A methionine stands out among the charged and polar side chains on one helical face of the target, an OmpH family outer membrane protein from Gemmatimonadota. The binder is an antibody Fv modelled against that face. All structures and outcomes here are computed: a model's rating of the interface, rather than an experiment, decides each verdict.

Target sequence: MRRKLMLLAGLALAANGGVVAQEGPPRPPPAQQQAQQMQRMQEMNQQMERLAMRMQETNRWMEQNRSQQQFREIGRQMEQACDRVREMQRQMEQIQKSPDMLKDQNQEREQKRLQEFDKLQERLRTMTREMEQANESLRVLIGQP

Starting antibody: VH: QVQLQESGAEVMKPGASVKISCKATGYTFTDFFMEWMKQRPGGGLEYIGEIFPDSGNTYYNEKFKGKATFTADTSSNTAYMQLSSLTSEDSAVYYCARDVGYFDYWGQGTTLTVSS VL: DIELTQSPATLSVTPGDSVSLSCRASQSIDYKLHWYQQKSHEPPRLLIKYAIDLQSGIPSRFSGSGSGTDFTLSINSVETEDFGMYFCGQKRYDKATFGGGTKLEIK

Co-folded model of the target and the binder:
Amino acid sequence: MRRKLMLLAGLALAANGGVVAQEGPPRPPPAQQQAQQMQRMQEMNQQMERLAMRMQETNRWMEQNRSQQQFREIGRQMEQACDRVREMQRQMEQIQKSPDMLKDQNQEREQKRLQEFDKLQERLRTMTREMEQANESLRVLIGQP
Amino acid sequence: QVQLQESGAEVMKPGASVKISCKATGYTFTDFFMEWMKQRPGGGLEYIGEIFPDSGNTYYNEKFKGKATFTADTSSNTAYMQLSSLTSEDSAVYYCARDVGYFDYWGQGTTLTVSS
Amino acid sequence: DIELTQSPATLSVTPGDSVSLSCRASQSIDYKLHWYQQKSHEPPRLLIKYAIDLQSGIPSRFSGSGSGTDFTLSINSVETEDFGMYFCGQKRYDKATFGGGTKLEIK
């Protein structure tokens, strides 16, 4: 479930008396943003662990049941893709653990970097869900019960 | 939180069979492979195989095919390993471990002694 | 099978020393090398996963490095509770293998 971020859009004041653009809604305190990111990372790690085990089971099943080589190759490629997403997640955890990695002396740039970090994490979570569905489709194609 | 509790030490005679249990608590038992390892006295760790409790499907190191048999009881969250036709070469400590791509939690170990 | 070769077999040190333990794989395993500690009469305990990632609850004096075939576990300022056996392990697809271990003992 994707969280909606409410933005208070401001208007820039033009030289001819235009409306001044404001930053979006009040930003949560940095500690609260870090806590929310850590929780999402824990949930993501658990989801990825379960996916990796399901993919491992699918590949083990195909080996024992002598599934067609093309399906076995797809399964191996999917497992490797899962490993790559897990590696990306581990790198994001290292960034999260680095207290200054996302800081910027310009407060607006720092907030933008935090927002983009959150977006990247959500994109990885979406990729994981699509990979879960792909593994389920493969399971059906190969006749795994 | 996550805990793997193995059954107690066993002393067996050659030719017998033994069944070692591994009870899992603190996580969803059916979501993860359970792995089994053998450690001889003063020695390294040797992989026996694994079971996926959701399906009951088992996968064995070729060296242990015919020696080890895995089962899982999802109502009690317990994995089992049976070792058959015991010989002195089966004397070792046996571990269960949870697989998440690496082995993050291990049982306390079950010492098996096979002697005449 | 992927063989893991650990060296040295034994490392004798005084508390406060810094040490490095080596693990070499017979073929590339990327970053999929994990380090385990085993004290006398205890099961193995995961220290480091994926070559460099410190497991939760493990002291920061432990660190890992390496990729491909050559991996190192480092302990900065060894403490008395660190003595014991250290194993590297991998499970790339279907068969886990472990190194022979390095015994860290008091000098």
């Amino acid at each position: 479930m994707r969280r909606k971020l409410m933005l208070l859009a401001g208007l820039a004041l033009a030289a001819n008396g235009g409306v001044v653009a404001q930053e979006g809604p009040p930003r949560p305190p940095p500690a609260q943003q870090q806590a929310q990111q850590m929780q999402r990372m824990q949930e993501m790690n658990q989801q990825m662990e379960r996916l990796a085990m399901r993919m491992q089971e699918t590949n083990r099943w195909m080996e024992q049941n002598r599934s067609q080589q093309q399906f076995r190759e797809i399964g191996r490629q999917m497992e490797q893709a899962c490993d790559r997403v897990r590696e990306m997640q581990r790198q994001m955890e290292q960034i999260q653990k680095s207290p200054d990695m996302l800081k910027d002396q310009n407060q607006e740039r720092e907030q933008k970097r935090l927002q983009e970090f959150d977006k990247l994490q959500e994109r990885l979570r979406t990729m994981t869900r699509e990979m879960e569905q792909a593994n389920e489709s493969l399971r059906v194609l190969i006749g795994q019960p | 939180q996550v805990q793997l509790q193995e059954s107690g030490a066993e002393v067996m005679k050659p030719g017998a069979s033994v069944k070692i249990s591994c009870k899992a608590t603190g996580y969803t038992f059916t979501d993860f492979f359970m792995e089994w390892m053998k450690q001889r006295p003063g020695g390294g760790l040797e992989y026996i195989g694994e079971i996926f409790p959701d399906s009951g499907n088992t996968y064995y190191n070729e060296k242990f095919k015919g020696k080890a048999t895995f089962t899982a009881d999802t109502s009690s969250n317990t994995a089992y390993m049976q070792l058959s036709s015991l010989t002195s070469e089966d004397s070792a400590v046996y571990y269960c471990a949870r697989d998440v791509g690496y082995f993050d939690y291990w049982g306390q170990g079950t010492t098996l002694t096979v002697s005449s | 099978d992927i063989e893991l070769t650990q060296s040295p077999a034994t490392l004798s040190v005084t508390p406060g020393d810094s040490v490095s333990l080596s693990c070499r794989a017979s073929q590339s395993i990327d970053y999929k090398l994990h380090w385990y500690q085993q004290k006398s009469h205890e099961p193995p305990r995961l220290l480091i996963k994926y070559a460099i990632d410190l497991q939760s609850g493990i002291p920061s004096r432990f660190s890992g490095s390496g990729s491909g075939t050559d991996f190192t576990l480092s302990i900065n300022s060894v403490e008395t509770e660190d003595f014991g056996m250290y194993f590297c392990g991998q499970k790339r697809y279907d068969k886990a293998t472990f190194g022979g271990g390095t015994k860290l003992e008091i000098k």

Numbering runs sequentially along each chain, not by an antibody scheme. Antibody residues are marked heavy or light, and all others belong to the target. Each mutant is made from, and compared with, the best design so far, called the baseline.

## Mutant 1: two aspartates

In heavy Asp54Glu + light Asp53Trp, both original residues form salt bridges, heavy Asp54 with Arg54 and light Asp53 with Arg90. Predicted binding is weaker, so the starting design remains the baseline.

Heavy Glu54 keeps its bridge, while light Trp53 trades charge pairing for packing against Arg90 and Gln91. These contacts alone do not explain the decline.

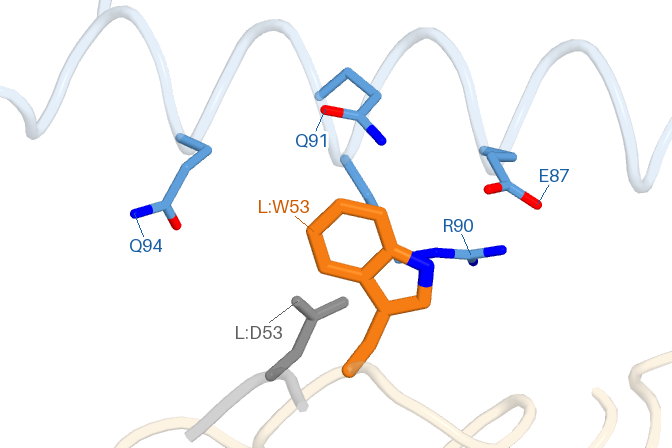
Light Asp53Trp near Glu87, Arg90, Gln91 and Gln94, with the old side chain gray, the new one orange and target residues blue. Here and below, any dashes link polar atoms that lie close in one sampled model; only those that persist from model to model count as bonds in the text.

## Mutant 2: around Glu57

Next comes heavy Ser55Tyr + heavy Tyr59Asp + light Tyr31Asn. Heavy Ser55 and heavy Tyr59 hydrogen-bond to Glu57, and the tyrosine also lies against Arg60 and Gln64. Light Tyr31 only grazes Glu87.

The mutant ranks far lower, and the model cannot place it reliably. Crowding Glu57 with a ring while putting an acid nearby plausibly disrupts its hydrogen bonding.

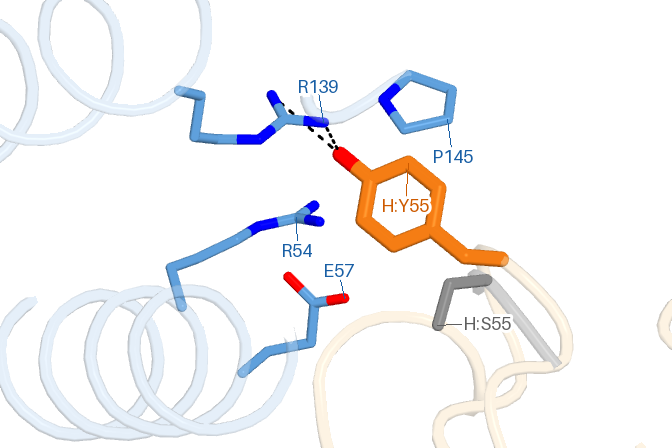
Heavy Ser55Tyr, shown with Arg54 and Glu57.

## Mutant 3: along CDR-H2

Heavy Asp54Glu + heavy Asn57Leu alters the salt-bridge partner of Arg54 and a hydrogen-bond partner of Glu57, respectively. The pair is predicted to improve binding and becomes the baseline.

Heavy Leu57 now rests against Arg60 and Trp61, although heavy Tyr59 loses touch with Gln64. Heavy Glu54 still bridges to Arg54 but approaches the like-charged Glu57. The likeliest gain is leucine covering nonpolar surface, which both a tryptophan ring and an arginine's carbon stem offer, though neither mutation is tested alone.

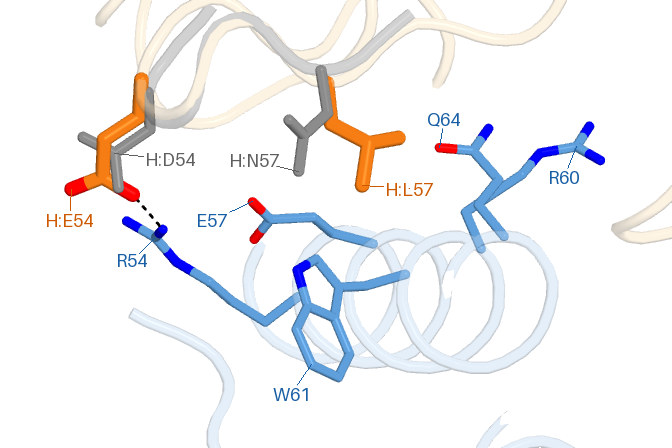
Heavy Asp54Glu + heavy Asn57Leu beside Arg54, Glu57, Arg60 and Trp61.

## Mutant 4: neighbours of Arg60 and Arg84

Heavy Tyr59Ile + light Asp30His replaces a ring lying on Arg60 and an acid that pairs with Arg84 close to Glu87. It underperforms badly in silico.

Heavy Ile59 still reaches Arg60, but light His30 finds no lasting partner. Elsewhere, heavy Phe33 loses Met53, and heavy Glu50 loses its bonds to Gln56 and Arg60. The tyrosine may help hold the centre of the interface in register.

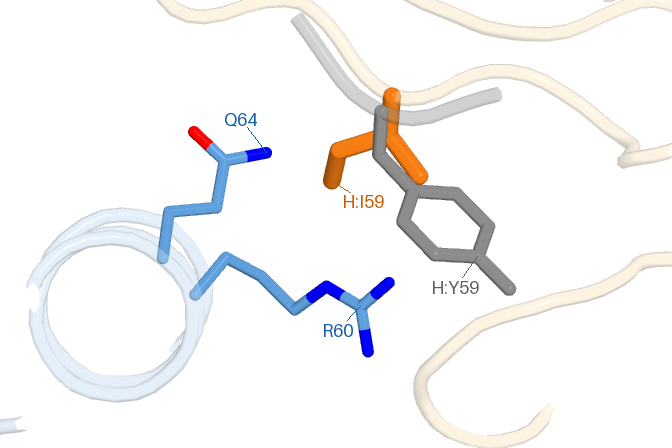
Heavy Tyr59Ile with Arg60 and Gln64.

## Mutant 5: heavy positions 57 and 99

With heavy Leu57Asn + heavy Asp99Gly, the leucine on Arg60 and Trp61 reverts, and glycine replaces an aspartate that touches Met53 and hydrogen-bonds to Gln56. By the model, this mutant is much less likely to bind.

No dependable arrangement emerges. Since the starting design docks with heavy Asn57, suspicion falls on heavy Gly99, which removes a side chain and may loosen CDR-H3.

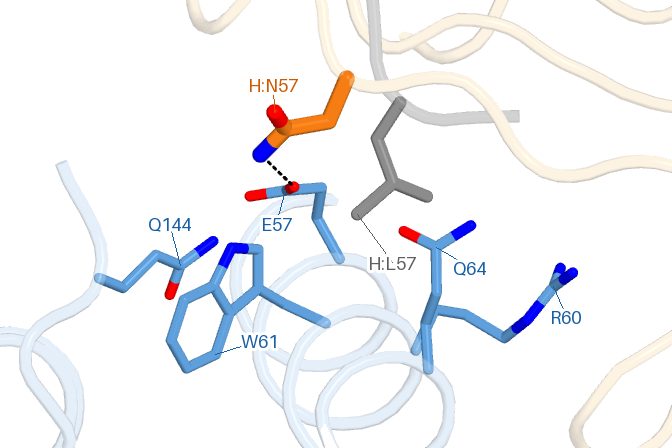
Heavy Leu57Asn with Glu57, Arg60, Trp61 and Gln64.

## Mutant 6: larger side chains

This mutant is heavy Phe52Trp + heavy Thr58Ile + heavy Val100Leu. Heavy Phe52 lies over Arg54 and Glu57, and heavy Thr58 has a backbone hydrogen bond with Gln64. Heavy Val100 touches Glu49 and has a backbone hydrogen bond with Arg86.

Predicted binding is far weaker, with the antibody's position left uncertain. The added bulk may not fit against the helices, but no single mutation can be blamed.

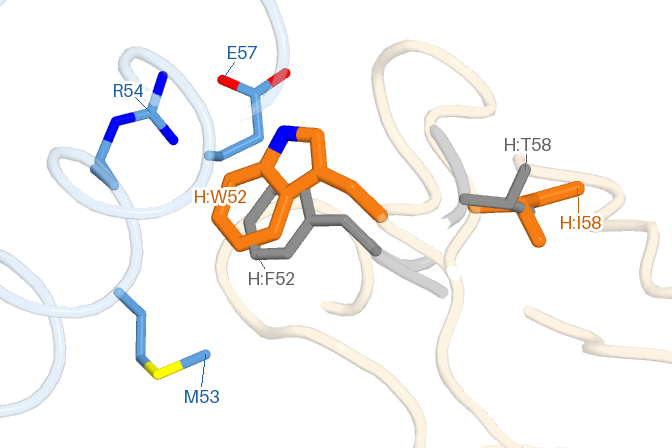
Heavy Phe52Trp + heavy Thr58Ile, shown with Met53, Arg54 and Glu57.

## Mutant 7: changing charges

Heavy Val100Lys + light Asp30Ser changes the valine beside Glu49 and Arg86, along with the aspartate paired with Arg84. The ranking is essentially unchanged, and the baseline stays.

Heavy Lys100 keeps the valine's contacts and adds a salt bridge to Glu49. However, heavy Phe32 loses contact with Glu49, and light Ser30 has no stable partner. Gains and losses may cancel, or these bridges may be worth little, as is common when water competes for the charges.

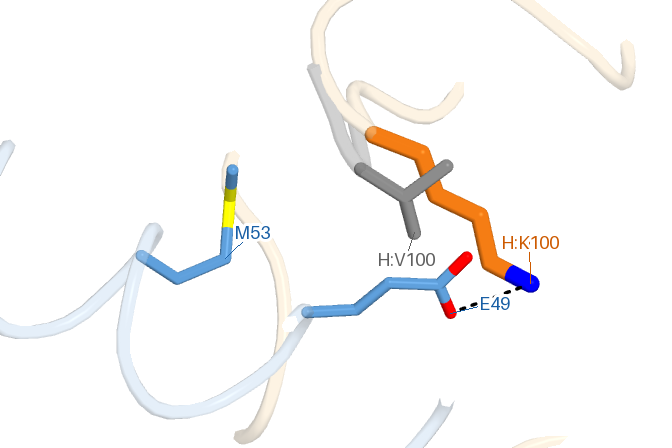
Heavy Val100Lys beside Glu49 and Met53.

## Mutant 8: light-chain acids

In light Asp53Trp + light Asp94Gly, the first aspartate bridges to Arg90, and the second has a backbone hydrogen bond with Arg60. The mutant outperforms the baseline in silico, and both mutations carry forward.

Light Trp53 spreads across Glu87, Arg90, Gln91 and Gln94 and hydrogen-bonds to Glu87, as suits a broad ring bearing an NH group. Light Gly94 preserves the backbone bond. Mutant 1 also has this tryptophan and heavy Glu54, yet ranks lower, so any benefit seems to depend on context, here heavy Leu57 and light Gly94.

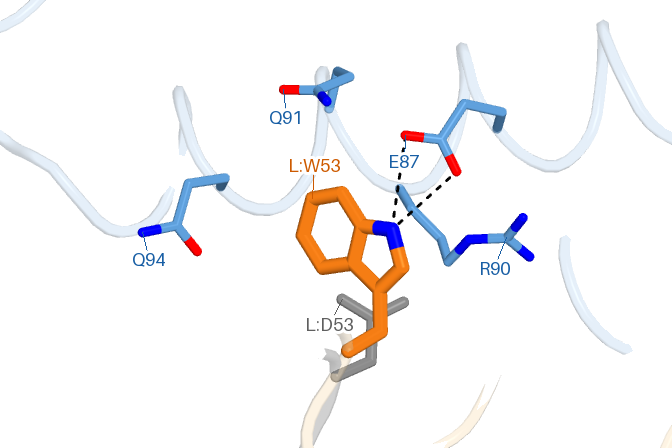
Light Asp53Trp with Glu87, Arg90, Gln91 and Gln94.

## Mutant 9: a leucine and two tyrosines

The mutations are heavy Leu57His + heavy Tyr102His + light Tyr31Leu. Heavy Leu57 covers Arg60 and Trp61, heavy Tyr102 skims Glu49 and Arg86, and light Tyr31 now leans on Arg84. The combination is predicted to impair binding.

Heavy His57 hydrogen-bonds to Glu57 instead, much as the original asparagine does. Heavy His102 and light Leu31 only brush Arg86 and Glu87, respectively, and heavy Phe52 loses Met53. This fits a preference for nonpolar packing at heavy position 57.

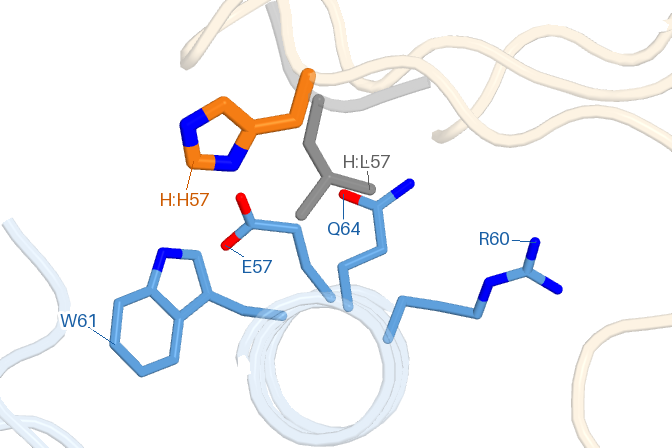
Heavy Leu57His among Glu57, Arg60, Trp61 and Gln64.

## Mutant 10: around Gln56

Heavy Phe33Asp + heavy Glu50Tyr replaces a ring spanning Met53, Gln56 and Glu57, and an acid that hydrogen-bonds to Gln56 and pairs with Arg60. The design falls far down the ranking.

The model finds no convincing placement. Probably the new aspartate covers Met53 poorly and repels Glu57, while tyrosine cannot balance the charge of Arg60.

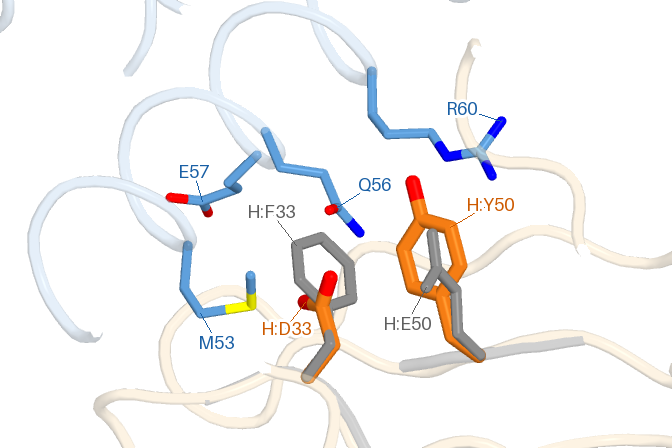
Heavy Phe33Asp + heavy Glu50Tyr overlaid on the baseline pose, with Met53, Gln56, Glu57 and Arg60.

## Mutant 11: two small polar residues

In heavy Asp31Tyr + heavy Ser55Leu, the original aspartate touches Arg50 and bridges to Arg54, while the serine hydrogen-bonds to Glu57. Binding is predicted to be much weaker.

The pose is too uncertain to read new contacts. As in mutant 2, a bulky residue displaces heavy Ser55, suggesting that a small polar group suits that spot, though losing the acid could matter as much.

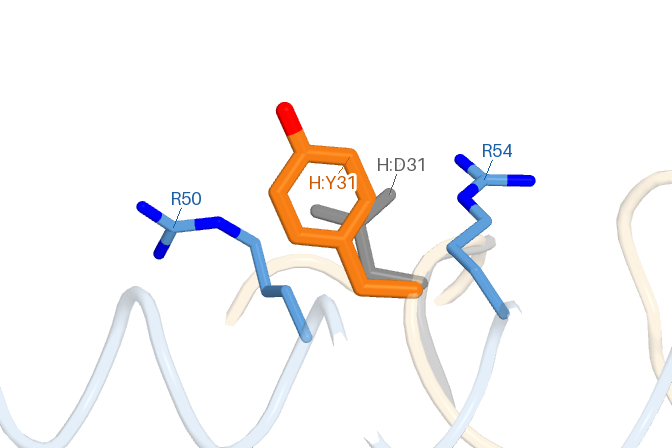
Heavy Asp31Tyr overlaid on the baseline pose, with Arg50 and Arg54.

## Mutant 12: a tyrosine on each chain

Heavy Tyr102Phe + light Tyr31Val changes the ring skimming Glu49 and Arg86 and the one leaning on Arg84. Predicted binding hardly moves, so neither mutation is kept.

Heavy Phe102 just reaches Arg86, and light Val31 makes no persistent contact. Neither the heavy-chain hydroxyl nor the light-chain ring appears to contribute much in this baseline.

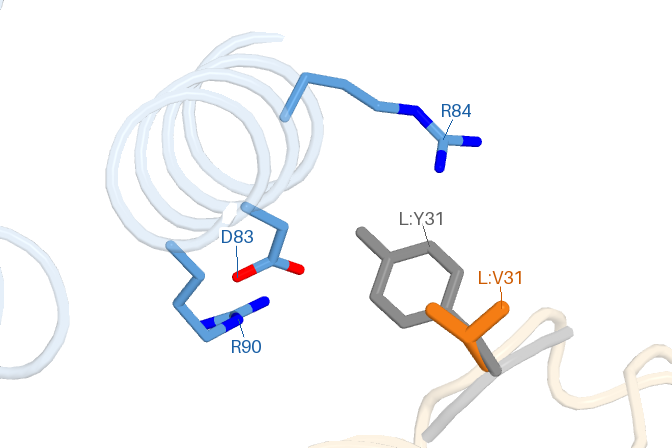
Light Tyr31Val with Asp83, Arg84 and Arg90.

## Mutant 13: a threonine and two rings

Next is heavy Thr30Val + heavy Phe52Trp + heavy Tyr59Leu. The threonine grazes Arg54, the phenylalanine covers Met53, Arg54 and Glu57, and the tyrosine lies on Arg60. The model rates this mutant far less likely to bind.

It yields no trustworthy pose. Heavy Phe52Trp and the loss of heavy Tyr59 each recur from earlier steep declines, making them likelier causes than the peripheral threonine change.

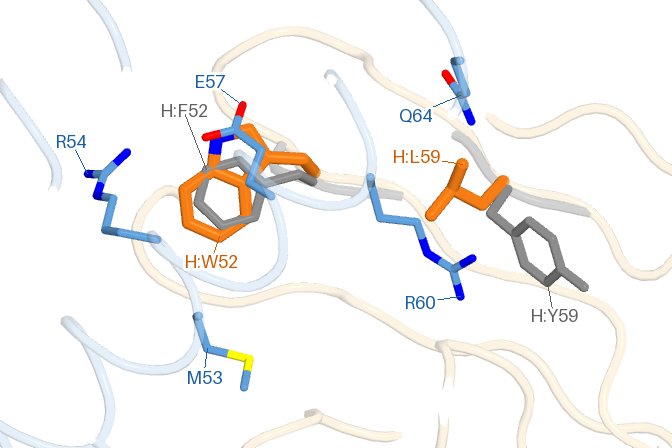
Heavy Phe52Trp + heavy Tyr59Leu overlaid on the baseline pose, with Met53, Arg54, Glu57 and Arg60.

## Mutant 14: three leucines

Heavy Phe32Leu + heavy Phe52Leu + heavy Arg98Leu replaces two rings on Met53 and an arginine that scarcely reaches Glu49. The first ring also meets Glu49 and Arg50, the second Arg54 and Glu57. These mutations are predicted to impair binding severely.

No reliable complex is modelled. Leucine is nonpolar too, so the flat shape and reach of phenylalanine may matter, although heavy Arg98 could also be supporting its loop.

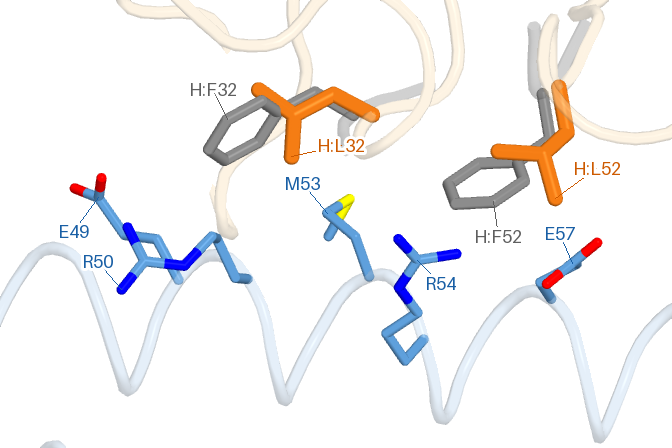
Heavy Phe32Leu + heavy Phe52Leu overlaid on the baseline pose, with Glu49, Arg50, Met53, Arg54 and Glu57.

## Mutant 15: from Arg84 to Arg90

In heavy Gly101Thr + light Tyr31Asn + light Tyr50Asp, the glycine has only glancing contact with Met53 and Arg86, and the tyrosines rest on Arg84 and Arg90, respectively. Predicted binding is stronger, and all three enter the baseline.

Heavy Thr101 hydrogen-bonds to Arg86, as heavy Tyr102 now does, and light Asn31 hydrogen-bonds to Glu87. Light Asp50 lies against Arg90 and forms a salt bridge with it. Together these polar partners seem to outweigh the new acid's closeness to Glu87 and the lost bridge between light Asp30 and Arg84.

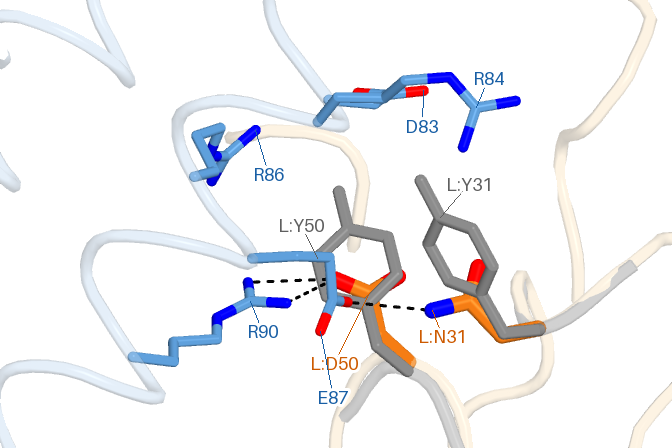
Light Tyr31Asn + light Tyr50Asp with Arg84, Arg86, Glu87 and Arg90.

## Mutant 16: heavy positions 33 and 102

Heavy Phe33Tyr + heavy Tyr102Gly adds a hydroxyl to the ring on Met53, Gln56 and Glu57, and replaces a hydrogen-bond partner of Arg86. It ranks far below the baseline.

Heavy Tyr33 keeps Gln56 and Glu57 but loses Met53, and heavy Gly102 has no consistent contact. Heavy Leu57 gains contact with Glu57, while heavy Phe32 parts from Arg50 and heavy Glu50 from Gln56. Either the hydroxyl or a more flexible CDR-H3 could be shifting the central contacts.

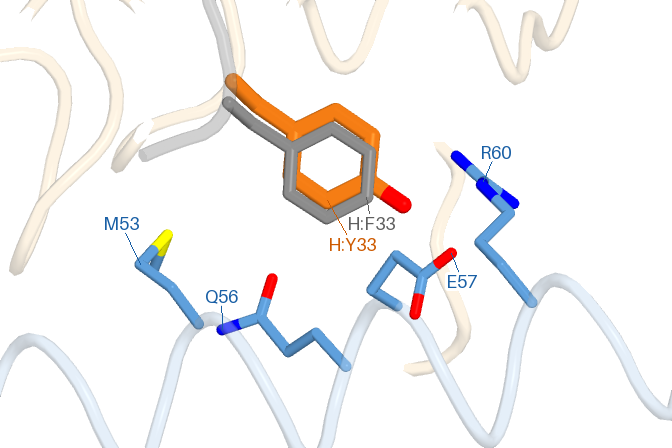
Heavy Phe33Tyr with Met53, Gln56, Glu57 and Arg60.

## Mutant 17: exchanging aromatics

Heavy Phe32Tyr + heavy Tyr102Trp varies the ring on Glu49, Arg50 and Met53 and the one bonded to Arg86. It performs about equally in silico and is not adopted.

Heavy Tyr32 retains the same packing, heavy Trp102 lies against Arg86 without the hydrogen bond, and light Asn31 loses its bond to Glu87. Both mutated positions apparently accept another aromatic.

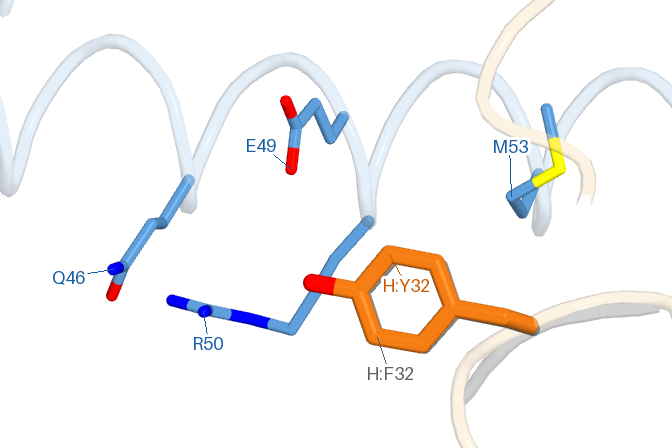
Heavy Phe32Tyr with Gln46, Glu49, Arg50 and Met53.

## What the predictions favor

The best design is mutant 15, which ranks far above the start. It carries heavy Asp54Glu + heavy Asn57Leu + heavy Gly101Thr + light Tyr31Asn + light Tyr50Asp + light Asp53Trp + light Asp94Gly.

Final antibody: VH: QVQLQESGAEVMKPGASVKISCKATGYTFTDFFMEWMKQRPGGGLEYIGEIFPESGLTYYNEKFKGKATFTADTSSNTAYMQLSSLTSEDSAVYYCARDVTYFDYWGQGTTLTVSS VL: DIELTQSPATLSVTPGDSVSLSCRASQSIDNKLHWYQQKSHEPPRLLIKDAIWLQSGIPSRFSGSGSGTDFTLSINSVETEDFGMYFCGQKRYGKATFGGGTKLEIK

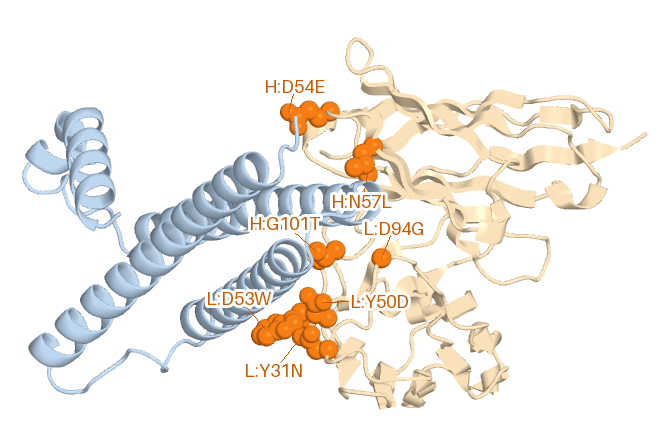
The final complex, with the target pale blue, the antibody pale orange and side chains that differ from the start as orange spheres.

Because the mutations come in groups, preferences at single positions are inferences. The predictions favor aromatic rings around Met53: phenylalanine at heavy 33 and heavy 52, and phenylalanine or tyrosine at heavy 32. Around these they favor retaining heavy Asp31 for Arg54, heavy Glu50 and heavy Asp99 for Gln56, heavy Ser55 for Glu57, and heavy Tyr59 against Arg60.

Further out, they favor leucine at heavy 57 against Arg60 and Trp61, a hydrogen-bonding side chain at heavy 101 for Arg86, and an acid at light 50 with tryptophan at light 53 around Arg90. Light 30 and light 31 appear more tolerant, as does heavy 102 among phenylalanine, tyrosine and tryptophan. The predictions argue against reshaping the rings at heavy 33, 52 and 59, adding bulk at heavy 55, removing the central acids, or putting glycine at heavy 99 or heavy 102.